Engineer: What surface does this nanobody cover on its target, an acyl-CoA thioesterase from the Bacteroidota/Chlorobiota group? Residues are numbered sequentially along each chain, not by an antibody scheme.

Target: MGVVYNGNYLSYFEIGRNELMRHLGLAYTEVEKSGLILPVIDAYVKYIKPAYYDDVLEINARLDETLSAKIQFIYTISCNNVIIAEGYTNHVFANAETMKPVRPPKMYVELLQKHLGKL

Starting binder: EVQLVESGGGLVQAGGSLRLSCAASGRSISDYNLGWFRQAPGKERTFVARINSGDGITYYADSVKGRFTISRDNAKNTVYLQMNSLKPEDTAIYYCAAMLDGGHTQILNYWGQGTQVTVSS

The predicted pose of the binder on its target:
């Protein structure tokens, strides 16, 4: 059959999120240097069309416009310019040592406002 | 951020050869699968060739097997496409791509802007 397992779509979202964070100057390594991590709280995937083996997929990831303690990334997955899946993940910043949630750091808030202000 | 820039395209007679290059800037592309796609006028972009990171295994579309060779030089942050025995059907814009392995799929992260190859009969 050659149909991609539905669970792989979360891994696709992660790939897109990692590239977006690098673009924003917030690669995981930069967040870790601040003593923070960005764990996933929950996720949603809507499966619109199947992906097949050997497909080349494009992942679009963006930050939600609403600034809050919960950070939401919004995704689409496309194949041949046709959207095949969409969804989101929700995250919070947490202290890397204690695992306790913290407010988004000032540098993240400033960077986010700078990018959202350019929409 | 990775920026990909293709070069080496042009006009060539059927039976001739061209070598395309794609230079990456910003970051090392050593962890990416690298590939070439092409888009003929009025047609969808199609796969031409890929070379995997790590193991270096190469894949080719049936239409180019035996005529085209993909290679990479991670030290120069560059991927190449040697195109021999060119046919008018090879006329297209050629795009370089950097991809991550999605298991049974390829996750396309970066495209180049393309370079025109025109093969006259």
């Amino acid at each position: 059959m050659g149909v991609v397992y539905n669970g792989n779509y979360l891994s696709y979202f992660e790939i897109g999120r990692n590239e977006l964070m690098r673009h924003l100057g917030l690669a995981y390594t930069e967040v870790e240097k601040s003593g923070l991590i960005l764990p996933v709280i929950d996720a949603y995937v809507k499966y619109i069309k199947p992906a097949y083996y050997d497909d080349v997929l494009e992942i679009n990831a963006r930050l939600d416009e609403t600034l809050s303690a919960k950070i939401q990334f919004i995704y689409t997955i496309s194949c041949n310019n046709v959207i095949i899946a969409e969804g989101y993940t929700n995250h919070v910043f947490a202290n890397a040592e204690t695992m306790k949630p913290v407010r988004p750091p000032k540098m993240y808030v400033e960077l986010l406002q700078k990018h959202l202000g350019k929409l | 951020e990775v920026q990909l820039v293709e070069s080496g395209g042009g006009l060539v007679q059927a039976g001739g050869s061209l070598r395309l290059s794609c230079a990456a800037s910003g970051r090392s592309i050593s962890d990416y699968n690298l590939g070439w796609f092409r888009q003929a006028p009025g047609k969808e972009r199609t796969f031409v060739a890929r070379i995997n990171s790590g193991d270096g295994i190469t894949y080719y579309a049936d239409s180019v097997k035996g005529r085209f060779t993909i290679s990479r030089d991670n030290a120069k942050n560059t991927v190449y496409l040697q195109m021999n025995s060119l046919k008018p059907e090879d006329t297209a814009i050629y795009y370089c791509a950097a991809m991550l392995d999605g298991g049974h799929t390829q996750i396309l992260n970066y495209w180049g802007q393309g370079t025109q190859v025109t093969v006259s009969s």

Analyst: It covers a helical face bearing Tyr12, Ile15, Glu19 and Arg22, and a loop and strand running from Tyr53 to Ile59. The binder's CDR3 pairs backbones with that stretch, while CDR1 reaches Glu19. Every structure and outcome here is a computed prediction, with no binding measurements behind it.

Engineer: Changes are to the binder, and each design is compared with the baseline, the best so far. Would Gln106→Lys in CDR3 make binding worse or better?

Analyst: Far worse, by prediction. Gln106 makes backbone hydrogen bonds with target Asp55 and Leu57, but the variant has no reliable placement. Lysine could make the same bonds, so the contacts don't explain this.

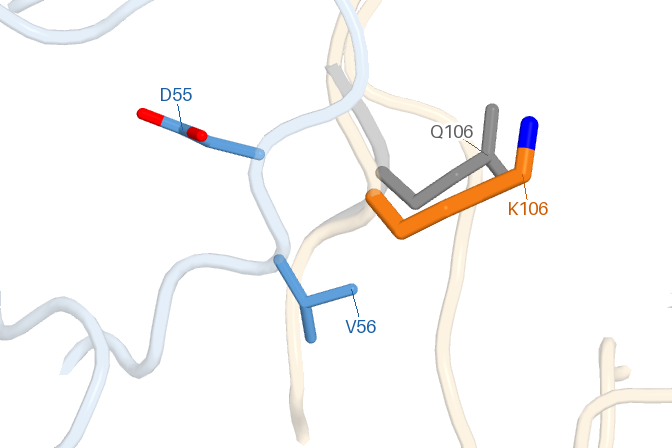
Gln106→Lys near target Asp55 and Val56, with the old side chain gray, the new one orange and target residues blue. Only one of the repeated predictions is pictured each time, with dashes for its possible hydrogen bonds; the text goes by what most predictions agree on, which may be fewer bonds.

Engineer: Is Ile107→Val + Leu108→Phe a help or a hindrance?

Analyst: A large predicted hindrance. Ile107 nestles among target Tyr12, Ile15, Leu57 and Ile59, and Leu108 pairs backbones with Leu57. With one shrunk and the other enlarged, no dependable complex emerges, and either could be responsible.

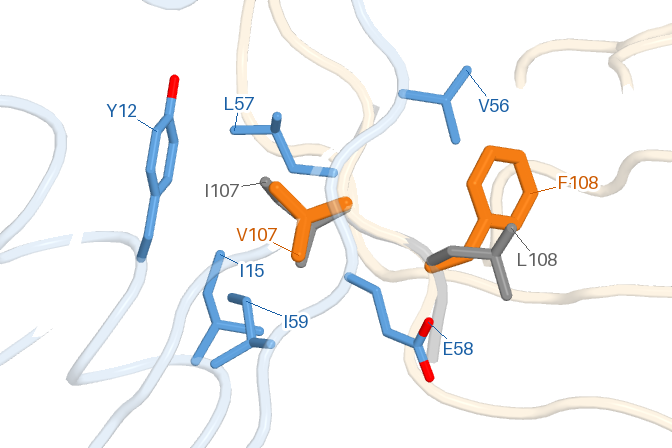
Ile107→Val + Leu108→Phe beside target Tyr12, Ile15 and Val56 to Ile59.

Engineer: Does Leu108→Tyr + Tyr110→Lys weaken or strengthen the association?

Analyst: It weakens it greatly in the model, leaving the binder's position uncertain. Tyr110 normally lies against target Glu19 and hydrogen-bonds to it. Lysine's favorable charge may not replace that ring, or position 108 may not accommodate tyrosine.

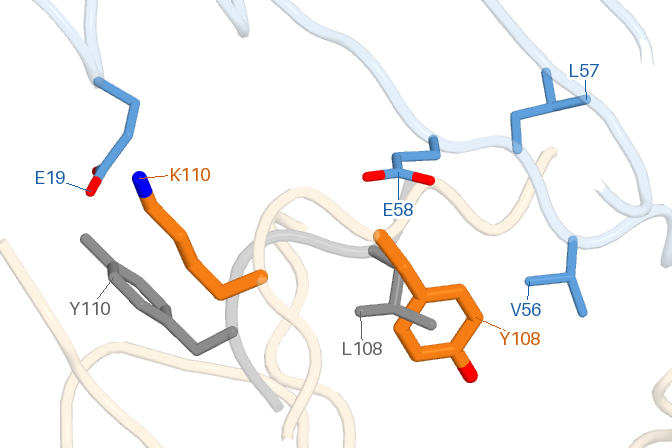
Leu108→Tyr + Tyr110→Lys near target Glu19 and Val56 to Glu58.

Engineer: Does His104→Tyr improve recognition?

Analyst: No, predicted recognition worsens. His104 rests against target Tyr53, hydrogen-bonds to it and pairs backbones with Asp54. The variant cannot be placed with confidence; perhaps the longer side chain fits this loop poorly.

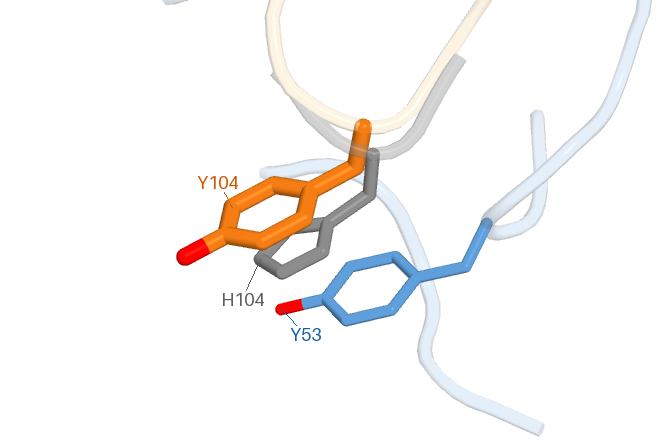
His104→Tyr beside target Tyr53.

Engineer: Does Ile107→Thr retain less affinity than the baseline?

Analyst: Yes, far less is expected, with no convincing binding arrangement. Threonine brings a hydroxyl to the largely hydrophobic patch of target Tyr12, Ile15, Leu57 and Ile59, where it probably lacks a partner.

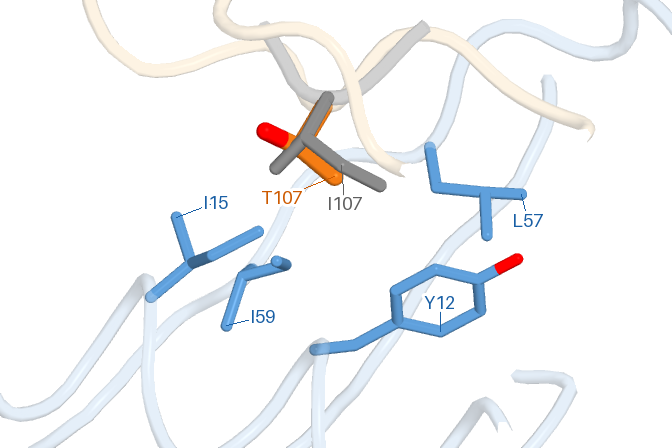
Ile107→Thr among target Tyr12, Ile15, Leu57 and Ile59.

Engineer: Is Thr105→Val an upgrade?

Analyst: Yes, a predicted upgrade, and it becomes the baseline. Threonine hydrogen-bonds to target Tyr12 and touches Asp55 and Leu57. Valine, similar in shape but with a methyl replacing the hydroxyl, sits against all three. Nonpolar contact seems worth more here than the hydrogen bond.

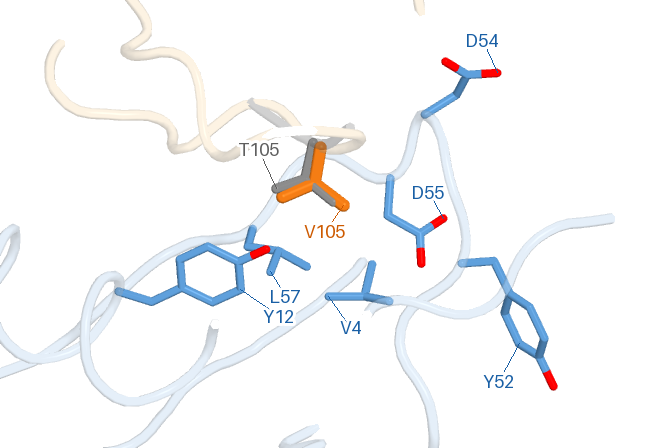
Thr105→Val near target Tyr12, Asp55 and Leu57.

Engineer: Would Val105→Ile make binding worse or better?

Analyst: Worse, the model says. Isoleucine touches the same target residues, Tyr12, Asp55 and Leu57, and binder Tyr32 gains a hydrogen bond to Glu19. Those contacts don't account for the decline, though the extra carbon may crowd the site.

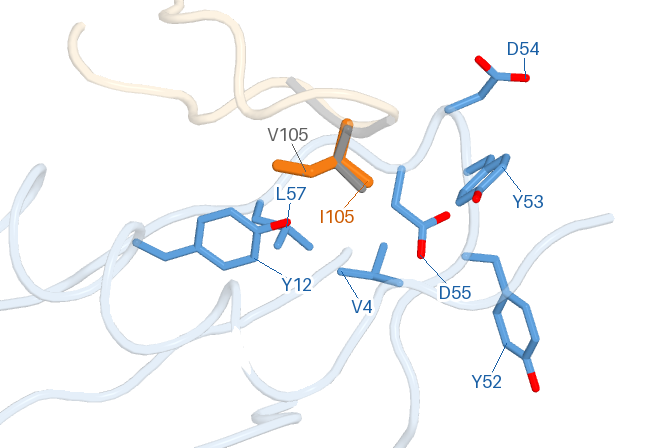
Val105→Ile near target Tyr12, Asp55 and Leu57.

Engineer: What's your verdict on Leu108→Pro + Tyr110→Phe?

Analyst: A major hindrance as computed, with no trustworthy pose. Leu108 currently touches target Glu58 and pairs backbones with Leu57, but proline has no backbone NH to donate. Phenylalanine lacks the hydroxyl for bonding to Glu19. Either loss could matter.

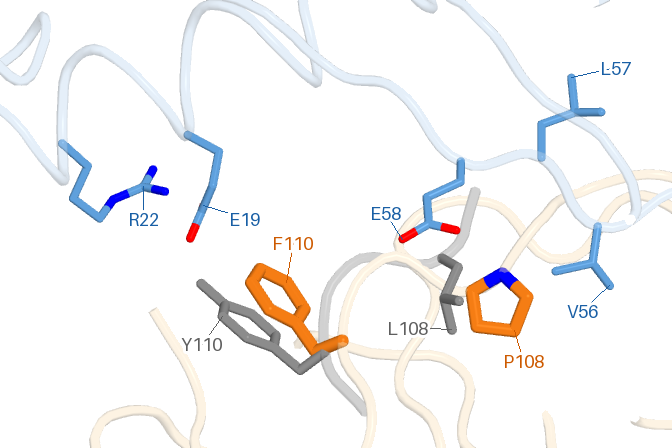
Leu108→Pro + Tyr110→Phe laid onto the earlier design's pose, near target Glu19, Leu57 and Glu58.

Engineer: Does His104→Ala weaken or strengthen the association?

Analyst: The prediction is that it weakens it. Alanine keeps the contact with target Tyr53 and the backbone bond to Asp54, but loses the hydrogen bond to Tyr53. Binder Gly102 also loses its bond to Tyr12, and Tyr110 its packing against Glu19. Histidine may help seat the whole loop.

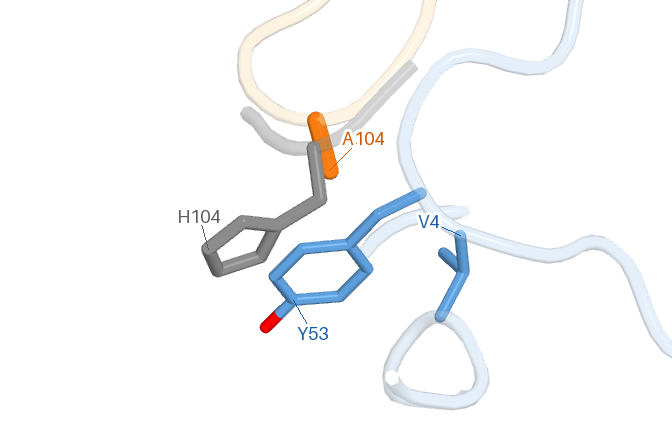
His104→Ala near target Val4 and Tyr53.

Engineer: Does Ile107→Glu give better recognition?

Analyst: No, modelled recognition worsens sharply, and no reliable complex forms. Burying a carboxylate among target Tyr12, Ile15, Leu57 and Ile59 is probably costly, in keeping with the threonine result.

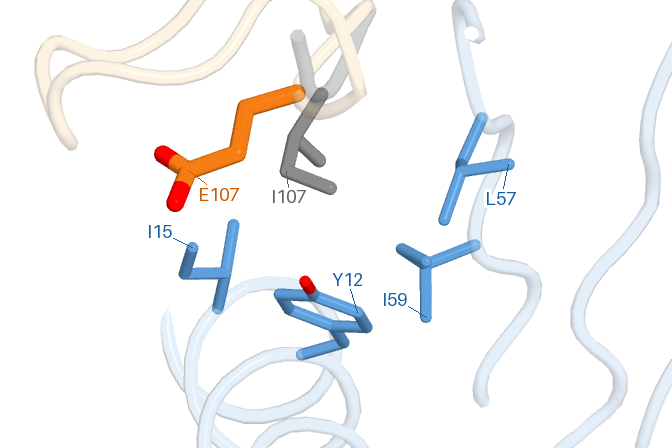
Ile107→Glu laid onto the earlier design's pose, among target Tyr12, Ile15, Leu57 and Ile59.

Engineer: Does Leu108→Ala retain less affinity?

Analyst: No, it is predicted to hold more, and is carried forward. Alanine gives up the contact with target Glu58 but keeps the backbone bond to Leu57. Binder Tyr32 now hydrogen-bonds to Glu19, and both it and Leu100 lean on that residue, although Gly102 loses its bond to Tyr12. Less bulk may let the binder settle toward the helix.

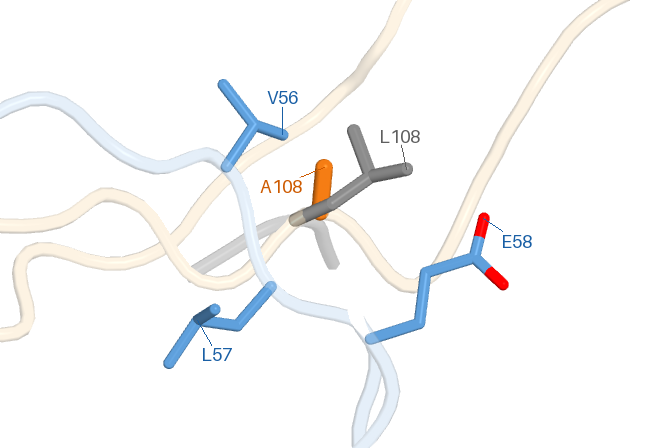
Leu108→Ala beside target Val56, Leu57 and Glu58.

Engineer: Is Leu100→Lys + Ile107→Val an upgrade?

Analyst: Yes, by prediction, and both join the baseline. Leu100 touches target Ile15 and Glu19; lysine keeps only Ile15. Valine keeps Ile15 and Ile59 but loses Tyr12 and Leu57. Binder Asn109 leaves Ile59, giving up a hydrogen bond to its backbone, and moves against Glu19. These contacts don't explain the gain, and neither change can take sole credit.

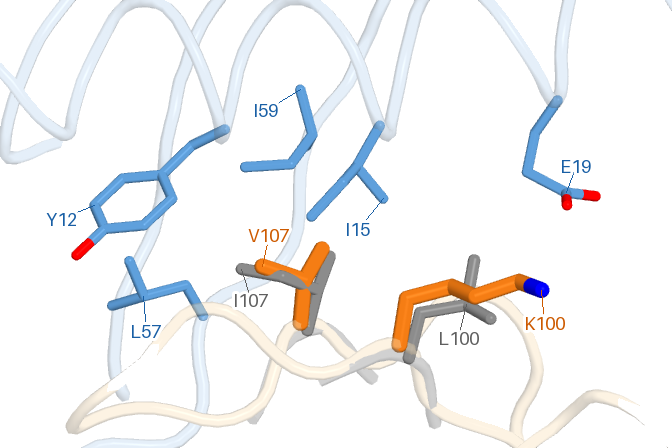
Leu100→Lys + Ile107→Val near target Tyr12, Ile15, Glu19, Leu57 and Ile59.

Engineer: Would Val107→Ile + Ala108→Phe be worse or better?

Analyst: Much worse in the model. The baseline's packing against target Ile15 and Ile59 and its backbone bond to Leu57 give way to an uncertain placement. Isoleucine works in earlier baselines, so suspicion falls on phenylalanine, though it isn't tested alone.

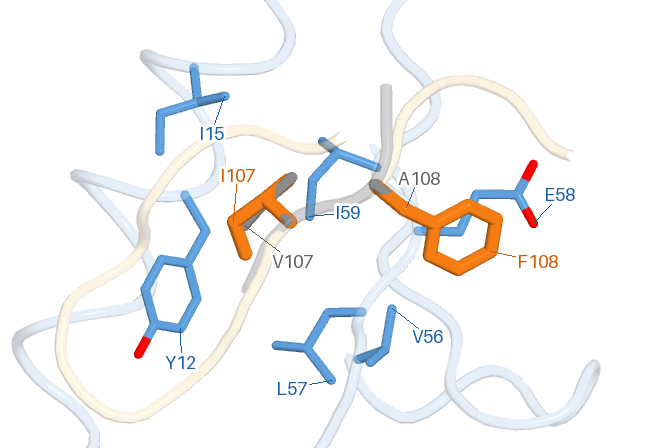
Val107→Ile + Ala108→Phe beside target Tyr12, Ile15 and Val56 to Ile59.

Engineer: Does Val105→Thr help or hinder?

Analyst: It is expected to hinder. Threonine again trades packing against target Tyr12 for a hydrogen bond, still touching Asp55 and Leu57, while binder Val107 gains contact with Tyr12. The preference for valine persists in this altered loop.

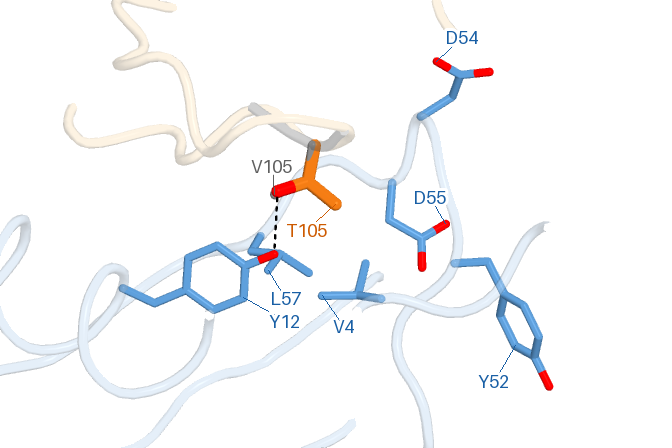
Val105→Thr near target Tyr12, Asp55 and Leu57.

Engineer: Does Asn109→Leu weaken or strengthen the association?

Analyst: It strengthens it, as modelled, and becomes the baseline. Asparagine touches only target Glu19, whereas leucine also reaches Ile15. Binder Gly102 regains its backbone hydrogen bond to Tyr12, and Val107 meets that ring too. Leucine plausibly extends the hydrophobic cover over the helix.

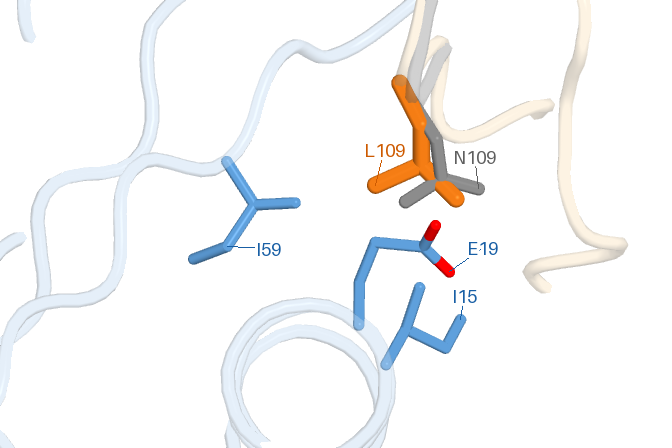
Asn109→Leu near target Ile15, Glu19 and Ile59.

Engineer: Does Gly102→Glu + Tyr110→Leu improve recognition?

Analyst: No, predicted recognition falls steeply. Glu102 touches target Ile15 in place of glycine's bond to Tyr12. Leu110 finds no lasting contact where tyrosine holds Glu19. Binder Tyr32 also lets go of Glu19, and Lys100 of Ile15. The hold on the helix seems to loosen, through either change or both.

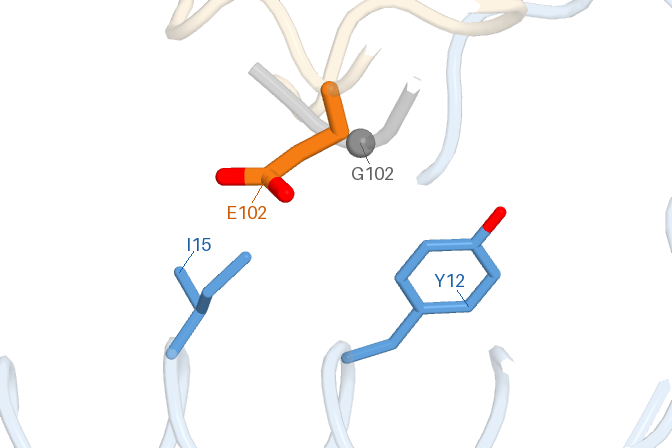
Gly102→Glu near target Tyr12 and Ile15.

Engineer: Does Val105→Ile + Ala108→Gly retain less affinity?

Analyst: Yes, far less by prediction. Isoleucine keeps target Tyr12 and Leu57 but exchanges Asp55 for Tyr53, and glycine preserves the backbone bond to Leu57. Isoleucine alone is already unfavorable in an earlier design, and glycine may add unwelcome flexibility.

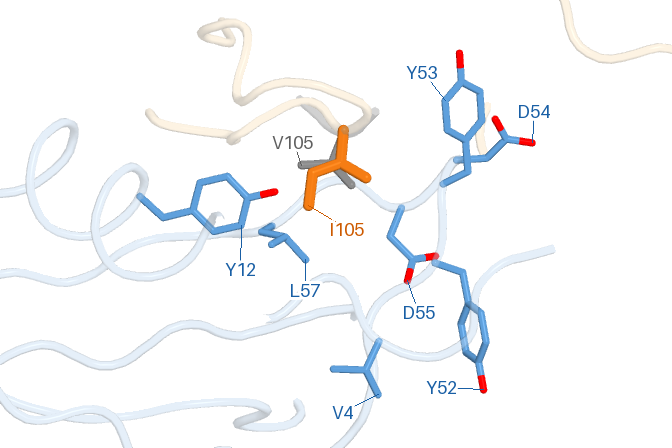
Val105→Ile near target Tyr12, Tyr53, Asp55 and Leu57.

Engineer: Is His104→Phe + Leu109→Arg an upgrade?

Analyst: No, a large computed downgrade. Phenylalanine keeps histidine's current contacts with target Tyr53 and Asp54. Arginine touches Glu19 without forming a salt bridge and loses Ile15. Binder Tyr110 stops packing against Glu19, while Lys100 moves away from the like charge of Arg22. Lost hydrophobic cover is a plausible cause, but the two changes can't be separated.

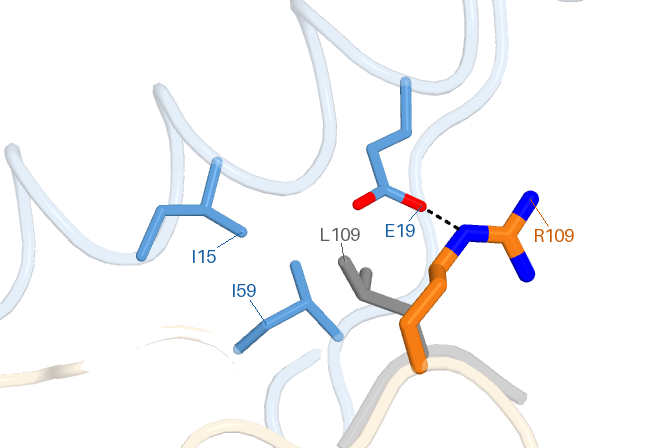
Leu109→Arg near target Ile15, Glu19 and Ile59.

Engineer: Would Tyr110→Ser make binding worse or better?

Analyst: Worse, according to the model. Tyrosine both lies against target Glu19 and hydrogen-bonds to it, while serine makes no stable target contact. Binder Arg27 also loses its salt bridge to Glu19. A hydroxyl apparently needs the ring to carry it within reach.

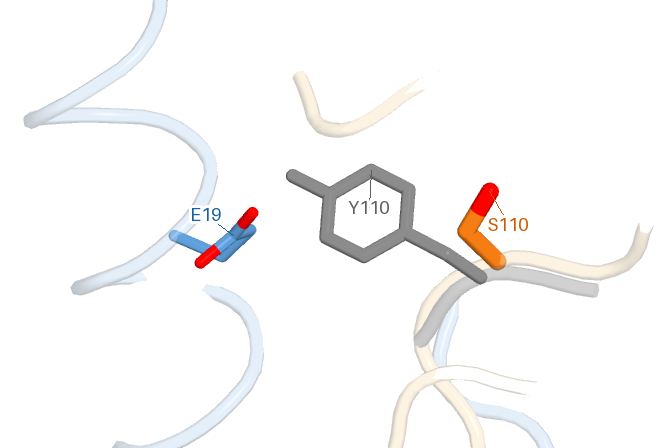
Tyr110→Ser near target Glu19.

Engineer: Which design comes out best overall?

Analyst: The one carrying Leu100→Lys + Thr105→Val + Ile107→Val + Leu108→Ala + Asn109→Leu, all in CDR3. It is predicted to bind far better than the start, with a confidently modelled interface.

Final binder: EVQLVESGGGLVQAGGSLRLSCAASGRSISDYNLGWFRQAPGKERTFVARINSGDGITYYADSVKGRFTISRDNAKNTVYLQMNSLKPEDTAIYYCAAMKDGGHVQVALYWGQGTQVTVSS

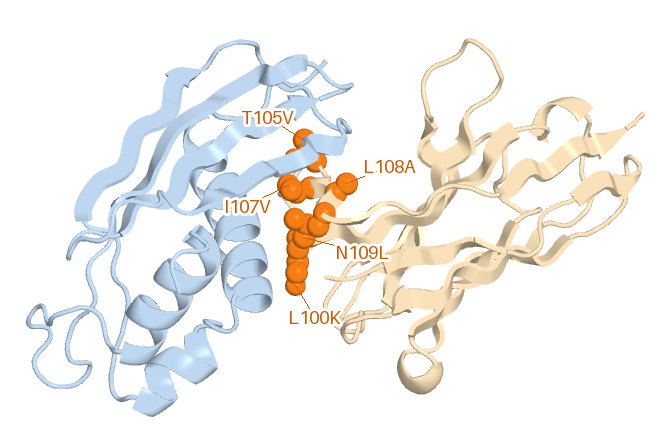
The whole final complex, with the target pale blue, the binder pale orange and side chains that differ from the start as orange spheres.

Engineer: So what does this target want from a binder?

Analyst: The predictions favor a CDR3 whose backbone pairs with target Asp54, Asp55 and Leu57, through binder His104, Gln106 and Ala108. Around it they favor nonpolar side chains over target Tyr12, Ile15, Leu57 and Ile59: valine at binder position 105, valine or isoleucine at 107 and leucine at 109.

Target Glu19 is the polar anchor, held by binder Arg27, Tyr32 and Tyr110. From the binder's framework, Phe37 covers target Val56, while Arg45 and Trp111 engage Glu58.

The predictions argue against threonine or isoleucine at binder position 105, lysine at 106, polar or charged groups at 107, and replacing His104 or Tyr110. Aromatics, proline and glycine at 108 also look risky, though they appear only alongside other changes.